Scientist: Which surface does this nanobody cover on its target, the FAD assembly factor SdhE from Spiribacter?

The target sequence is MSEQSRLRWRCRRGTTELDRLLTRFLEADSGGYGALDSDGRGCFERLLSCEDDQLIDWLLNGQPPAEDSLVDLVQRIRAASGLSA

The starting nanobody is EVQLVESGGGLVQPGRSLTLSCAASGFTLDDYVMGWYRQAPGKQRELVAAIFEEYPLIIDSVRGRFTISRDNAKNSIYLQMNSLRPEDTALYYCARSDTDGYEESDYDYWGQGTQVTVSS

A model of the two together, with the target as the first chain:
């Protein structure tokens, strides 16, 4: 399986809204994963390793993460699906 | 020849646990998405959990109760089912995909299934 396919698998979630947000960010033409530099991509990998309950709190329930780089990333992920910060 | 053999199903009371096993032969797990599907009577077959490498996916309705794992040495995957409920009653299938396993049609090999019945 290619590195692109591995990343796509890691974005998949059993929670439909979470799955949609992460997949849309990964595949966005602009403002998505492709727009991230290497630090931002590393940050995304850390985010993908978090528990789904944590991601739900950050991406769906409006709780900001403590780390500033994750705050920016969460806002970018939400924006790729047309959501406000 | 690719084969997937499920085991570990049975009749259990609500609140109990079961572990399903799927022994794979004819291939090694390394490069494949492996999944557990279930089909309740009169319903369409639905994904329960899948795994690729160390990365599991669990559907929301069983998250926190079910865990998927793999053991490369035994060439097997497992579904640990805790706090079982009557609505978990179904025929559980093991399946393999050589793609990213987004859809049921992405799975090319299926086991015969093992029955899980949750009833008082």
């Amino acid at each position: 399986m290619s590195e692109q396919s591995r990343l796509r698998w890691r974005c998949r979630r059993g929670t439909t809204e979470l799955d949609r947000l992460l997949t849309r960010f990964l595949e966005a033409d602009s403002g998505g994963y492709g727009a991230l530099d290497s630090d931002g991509r590393g940050c995304f990998e850390r985010l993908l390793s978090c528990e789904d309950d944590q991601l739900i709190d950050w991406l769906l329930n409006g709780q900001p993460p403590a780390e500033d780089s994750l705050v920016d990333l969460v806002q970018r992920i939400r924006a790729a699906s047309g959501l406000s910060a | 020849e690719v084969q997937l053999v499920e085991s570990g199903g049975g009749l259990v009371q609500p609140g109990r646990s079961l572990t399903l096993s799927c022994a794979a032969s004819g291939f090694t797990l390394d490069d494949y998405v492996m999944g557990w599907y279930r089909q309740a009577p009169g319903k369409q077959r639905e994904l329960v959990a899948a795994i690729f490498e160390e990365y599991p996916l669990i559907i929301d309705s069983v998250r926190g109760r079910f865990t998927i794992s793999r053991d490369n040495a035994k060439n097997s995957i497992y579904l640990q089912m805790n706090s079982l409920r009557p609505e978990d009653t179904a025929l559980y299938y093991c399946a393999r995909s050589d793609t990213d396993g987004y859809e049921e049609s992405d799975y090319d090999y299926w086991g015969q299934g093992t029955q899980v019945t949750v009833s008082s």

Colleague: It covers an arginine-rich helix and loop near the N-terminus, where target R6, R8, R10, R12 and R13 surround W9, and it reaches M1, T15 and D53. Numbering runs sequentially along each chain, without an antibody scheme. All structures and outcomes here come from computation rather than measurement.

Scientist: The first step is F52L in the binder's CDR2. The phenylalanine rests against target M1, R6 and W9. What happens?

Colleague: Predicted affinity increases, and F52L is carried forward. Leucine keeps those neighbors, while binder D100 gains contact with target S5 and binder Y102 hydrogen-bonds to target R12. A smaller side chain may let CDR3 settle closer.

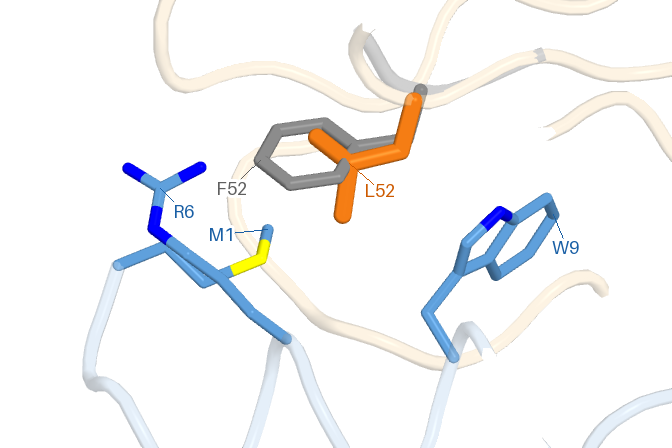
F52L beside target M1, R6 and W9, with the old side chain gray, the new one orange and target residues blue. Throughout, dashed lines are the polar contacts of just the one model drawn; the text follows the consensus of the predictions, so the two can differ.

Scientist: In CDR3, D100 touches target S5 and forms a salt bridge with R8. What about D100E?

Colleague: The ranking is essentially unchanged, so D100 stays. Glutamate keeps the bridge and adds a hydrogen bond to S5, suggesting that either acid can serve.

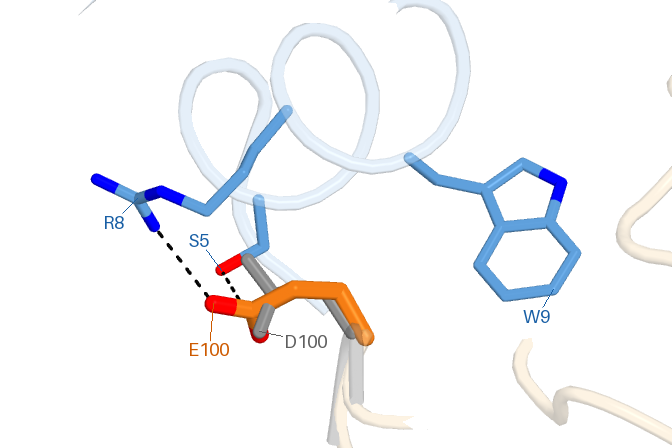
D100E with target S5, R8 and W9.

Scientist: Suppose D100E comes with A50F and L52Y. Binder A50 and L52 both touch target W9, and L52 also meets M1 and R6.

Colleague: That ranks far lower, and the binder cannot be placed reliably. D100E was tolerated alone, so the two new rings may crowd W9.

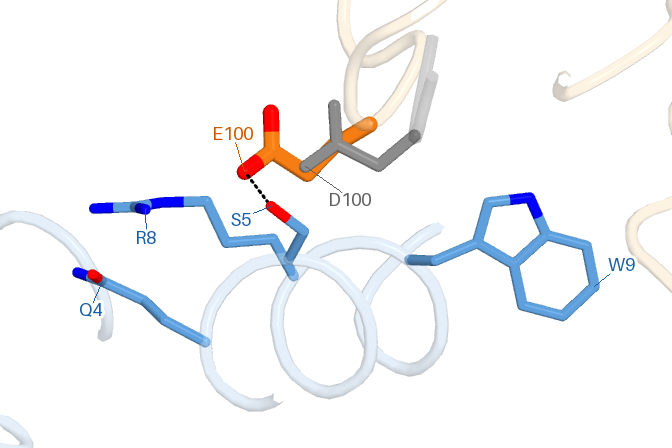
D100E, one of this step's substitutions, with target Q4, S5, R8 and W9.

Scientist: Binder G101 only grazes target W9. How does G101I fare?

Colleague: It is expected to hurt. Isoleucine makes fuller contact with W9, but binder D100 loses its hold on target S5 and R8. Replacing a flexible glycine may reshape the loop at the salt bridge's expense.

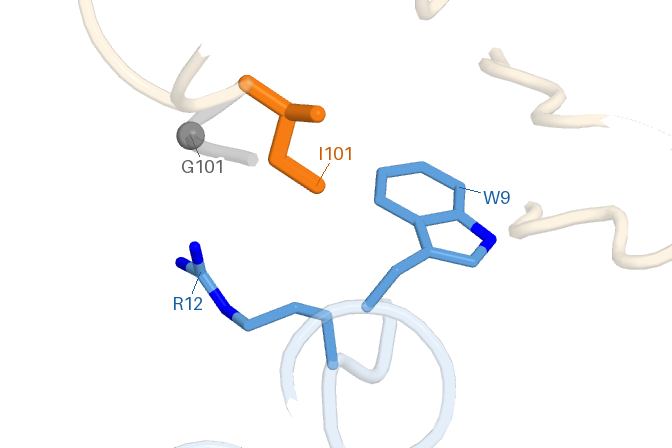
G101I near target W9 and R12, with the old binder laid onto the new pose.

Scientist: Take D31Y, L52W and Y55W together. Binder D31 pairs with target R6, L52 touches M1, R6 and W9, and Y55 lies against R10 with a backbone hydrogen bond to W9.

Colleague: Predicted affinity decreases sharply. The tryptophans touch more of the helix, but the D31 salt bridge disappears, as do the links from binder R63 to target D53 and the hydrogen bond from binder Y102 to target R12. Added bulk may disturb these polar pairs, though no single substitution can be blamed.

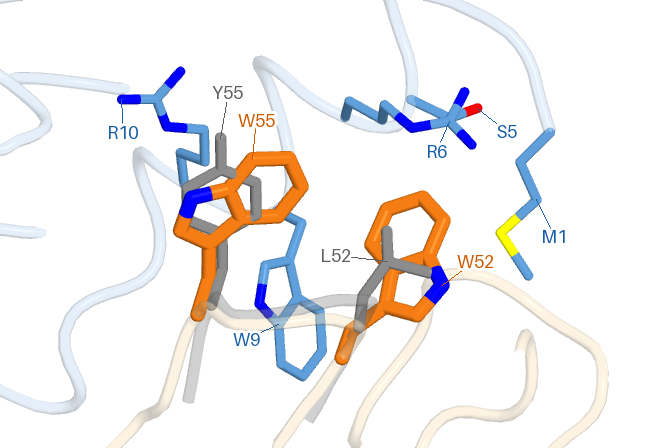
L52W and Y55W with target M1, S5, R6, W9 and R10.

Scientist: What does Y55D do alone, replacing the binder ring that lies along target R10?

Colleague: It ranks lower. Aspartate retains the R10 contact and the backbone bond to W9, so the contacts don't explain it. Perhaps a broad ring suits the arginine better than a short acid does.

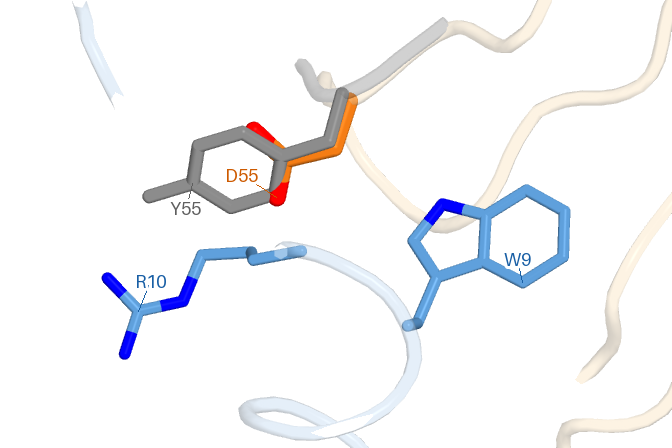
Y55D with target W9 and R10.

Scientist: And L52W by itself, where leucine meets target M1, R6 and W9?

Colleague: It is computed to be unfavorable. Tryptophan also reaches S5, but binder D31 loses its salt bridge to target R6. The large ring may interfere with that pairing.

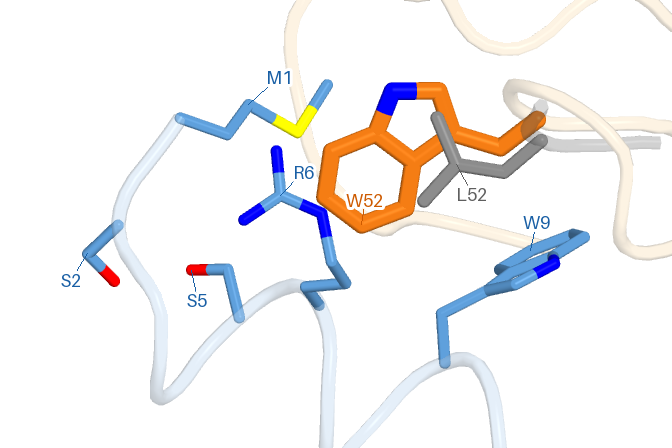
L52W among target M1, S2, S5, R6 and W9.

Scientist: L52I puts an isomer of leucine against those same target residues. What is predicted?

Colleague: A large decrease in predicted affinity, with no dependable binding arrangement. Since the size is the same, branching nearer the backbone may be the difficulty, but there are no reliable contacts to check.

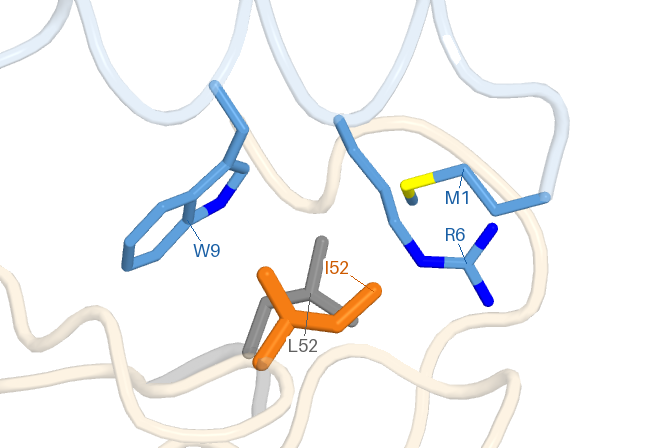
L52I with target M1, R6 and W9.

Scientist: In CDR1, how about D31L, replacing the acid paired with target R6?

Colleague: It is expected to hurt badly, and the binder's placement becomes uncertain. Leucine cannot form that salt bridge, though putting a nonpolar group at a polar site could matter as much.

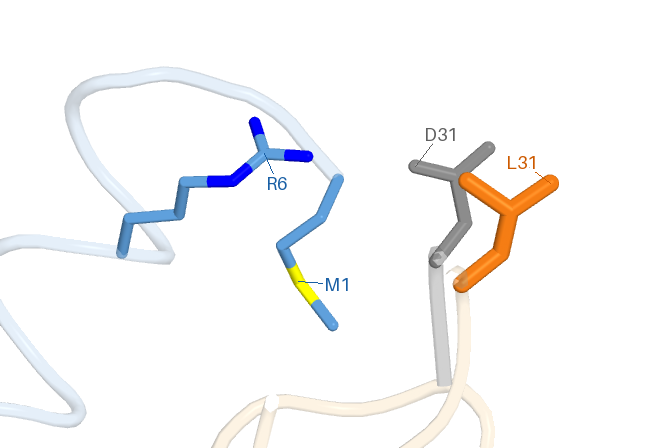
D31L with target M1 and R6.

Scientist: The next step combines S97G, D100E and Y102T in CDR3. S97 has no steady target contact, D100 meets target S5 and R8, and Y102 touches W9 and hydrogen-bonds to R12.

Colleague: This ranks higher and becomes the best design so far. E100 keeps the R8 bridge, and T102 preserves the tyrosine's contacts. Binder Y55, R63 and T99 gain contact with target R6, D52 and M1, respectively, although D31 loses its bridge. The loop may fit more comfortably, but the credit belongs to the combination.

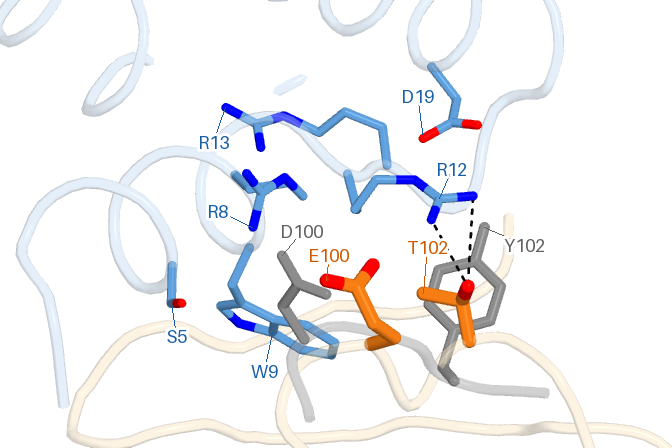
Y102T and D100E with target S5, R8, W9, R12 and R13.

Scientist: From that design, consider L52F, Y55K and G101R. Binder L52 now touches target M1 and W9, Y55 meets R6, W9 and R10, and G101 brushes W9.

Colleague: Predicted affinity holds about level, and none is kept. F52 reaches R6, while R101 only skims R12. K55 hydrogen-bonds to the R12 backbone but sits near the like charge of R13. Contacts elsewhere come and go, so gains and losses may cancel.

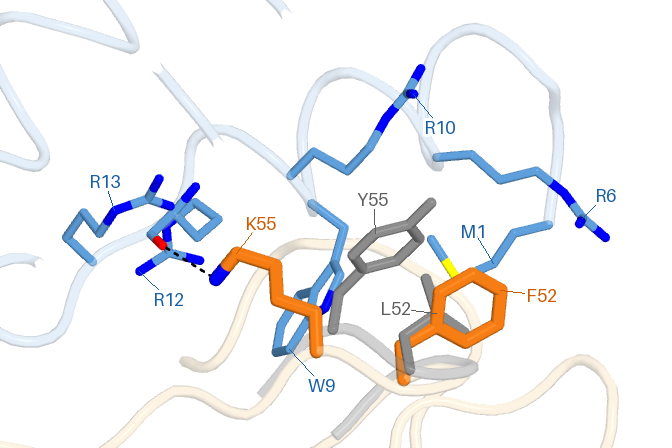
Y55K and L52F with target M1, R6, W9, R10, R12 and R13.

Scientist: What about V33P, E53R and Y55S? Binder V33 touches target W9, E53 forms a salt bridge with R6, and Y55 leans on R6 and R10.

Colleague: They are computed to be strongly unfavorable, leaving no trustworthy pose. Charge reversal beside R6 is a plausible cause, but proline could also distort the backbone, and serine covers less surface.

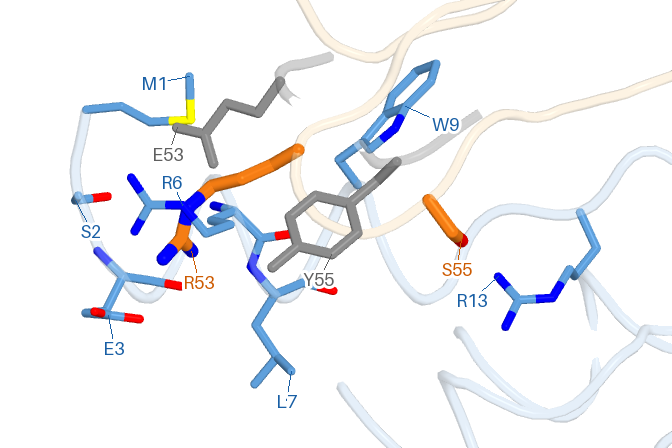
Y55S and E53R near target M1, R6, W9 and R13, with the variant laid onto the earlier design's pose.

Scientist: Now Y55E, L57V and E100W. Binder Y55 lies against target R6 and R10, L57 against W9, R12 and R13, and E100 pairs with R8.

Colleague: The design ranks much lower, and its docking is unresolved. Removing the acid at R8 while shrinking two contacting side chains probably costs too much, though their effects can't be separated.

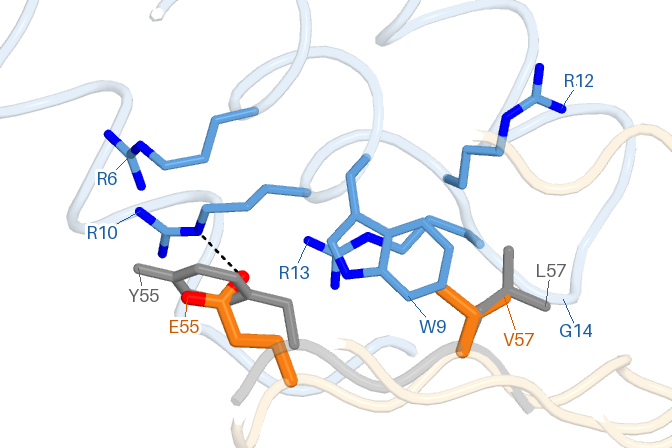
L57V and Y55E with target R6, W9, R10, R12, R13 and G14.

Scientist: What if the only substitution is L57W, at that spot against target W9, R12 and R13?

Colleague: It is expected to help, and it joins the best design so far. Tryptophan keeps those contacts, extends to G14 and hydrogen-bonds to the R13 backbone. Its broad ring and NH donor seem well suited to this target loop.

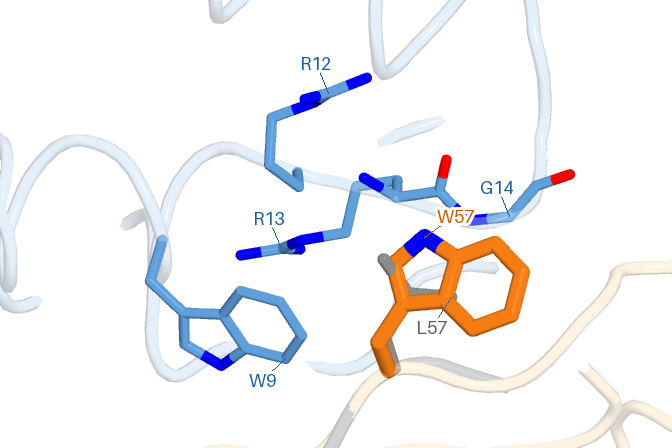
L57W with target W9, R12, R13 and G14.

Scientist: On that background, how do D30L, A50L and L52V fare? Binder D30 scarcely reaches target M1, A50 touches W9, and L52 touches both.

Colleague: Predicted affinity decreases steeply, and no reliable complex emerges. Leucine at 50 may crowd W9, while valine at 52 branches early, as isoleucine does. Neither explanation is isolated here.

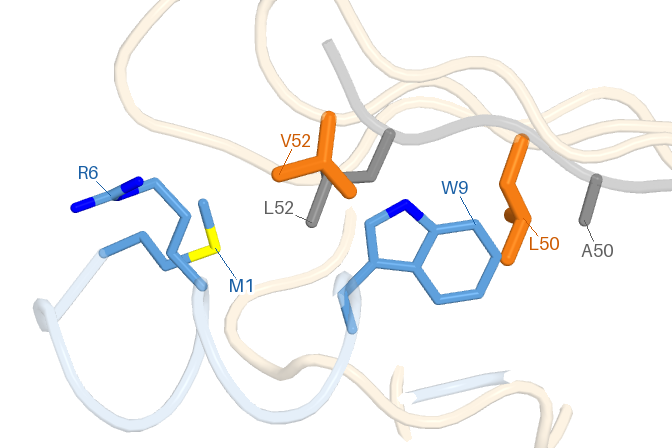
L52V and A50L with target M1, R6 and W9.

Scientist: Binder W57 spans target W9 and R12 through G14, bonding to the R13 backbone. What does W57Y do?

Colleague: It ranks lower. Tyrosine touches the same residues but lacks the hydrogen bond, which suggests that the placement of tryptophan's donor matters beyond aromatic contact.

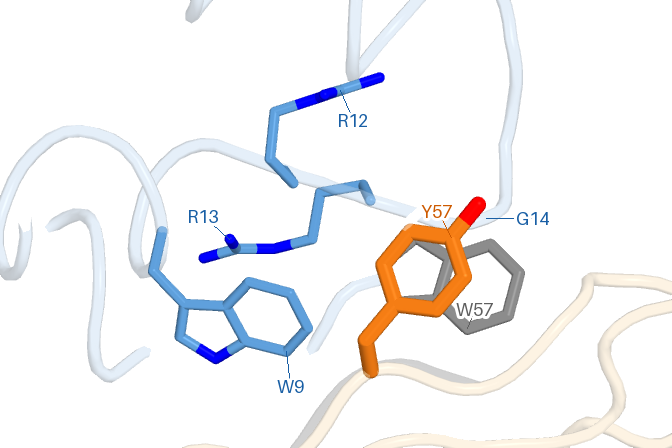
W57Y with target W9, R12, R13 and G14.

Scientist: How does L52W behave in this design, where leucine touches target M1 and W9?

Colleague: Again it is computed to be unfavorable. Tryptophan adds S5 and R6, but binder D31 and T99 both lose target M1. As before, its extra reach appears to displace other contacts.

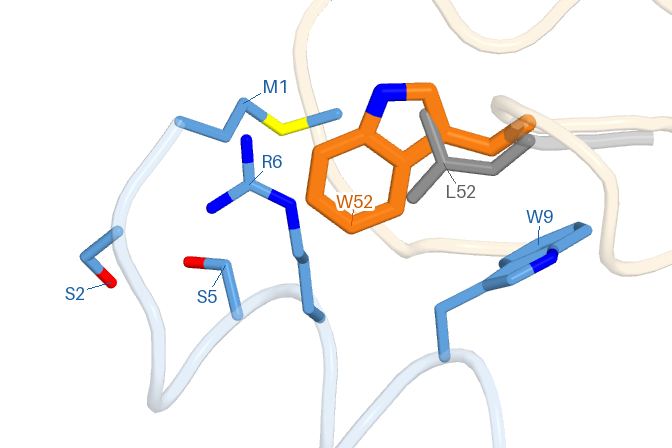
L52W with target M1, S2, S5, R6 and W9.

Scientist: Consider L52F, Y55D and W57L. Binder L52 meets target M1 and W9, Y55 lies along R6 and R10, and W57 bonds to the R13 backbone.

Colleague: Together they are expected to hurt greatly. F52 keeps leucine's neighbors, but D55 loses R6 and L57 loses the hydrogen bond. Each of these residues was the poorer choice in an earlier single comparison, so the costs plausibly accumulate.

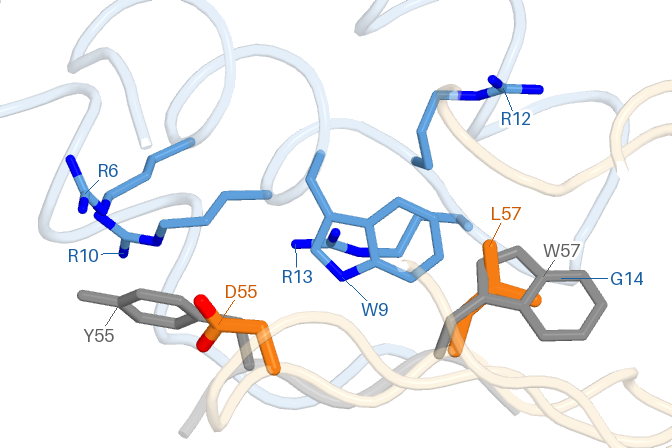
W57L and Y55D with target R6, W9, R10, R12, R13 and G14.

Scientist: And D31Y, E53Q and I58Y? Binder D31 touches target M1, E53 pairs with R6, and I58 lightly brushes G14.

Colleague: That ranks far lower, and the binder shifts. Y31 meets R6, while Q53 and Y58 make no steady contact. Despite some gains elsewhere, binder W57 loses target R12 and its bond to R13. Losing the E53 salt bridge may loosen the arrangement, but either tyrosine could contribute.

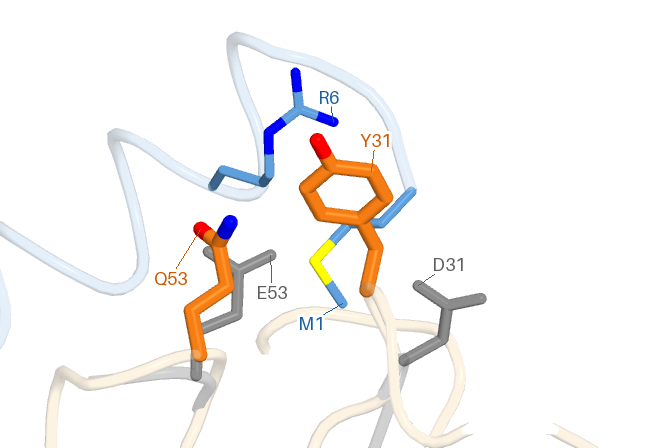
D31Y and E53Q with target M1 and R6.

Scientist: Which design is best overall?

Colleague: The one carrying F52L, L57W, S97G, D100E and Y102T. It ranks far higher than the start, and its interface is predicted with confidence.

Its sequence is EVQLVESGGGLVQPGRSLTLSCAASGFTLDDYVMGWYRQAPGKQRELVAAILEEYPWIIDSVRGRFTISRDNAKNSIYLQMNSLRPEDTALYYCARGDTEGTEESDYDYWGQGTQVTVSS

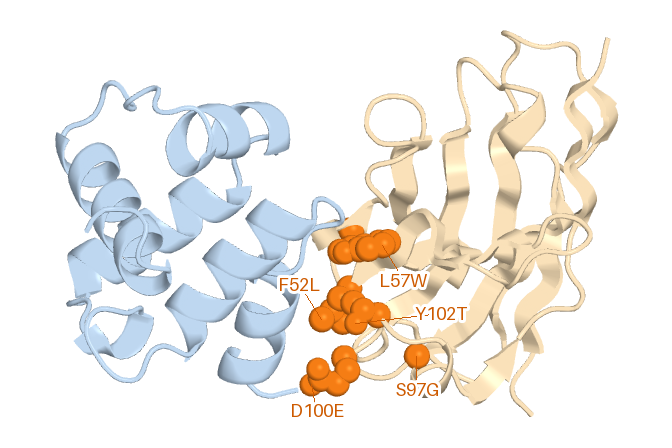
The final complex, with the target pale blue, the binder pale orange and side chains that differ from the start as orange spheres.

Scientist: So what does this target want from a binder?

Colleague: The predictions favor modest side chains around target W9, supplied by binder V33, A50, L52 and T102. Leucine is preferred at 52 over phenylalanine, tryptophan and especially isoleucine. Large rings belong at 57, where tryptophan covers the target loop and bonds to the R13 backbone, and at 55, where tyrosine lies along R6 and R10.

Around that core, the favored design pairs binder E53 with target R6, an acid at binder 100 with target R8, and framework R63 with target D53, while framework D60 hydrogen-bonds to target T15. Binder D31 and T99 cover target M1.

The predictions argue against leucine at 31, isoleucine at 101 and aspartate at 55, despite the nearby arginines. Enlarging A50 or removing the acids at 53 and 100 also looks risky, although that evidence comes only from combined substitutions. They favor added bulk where it preserves the surrounding contacts.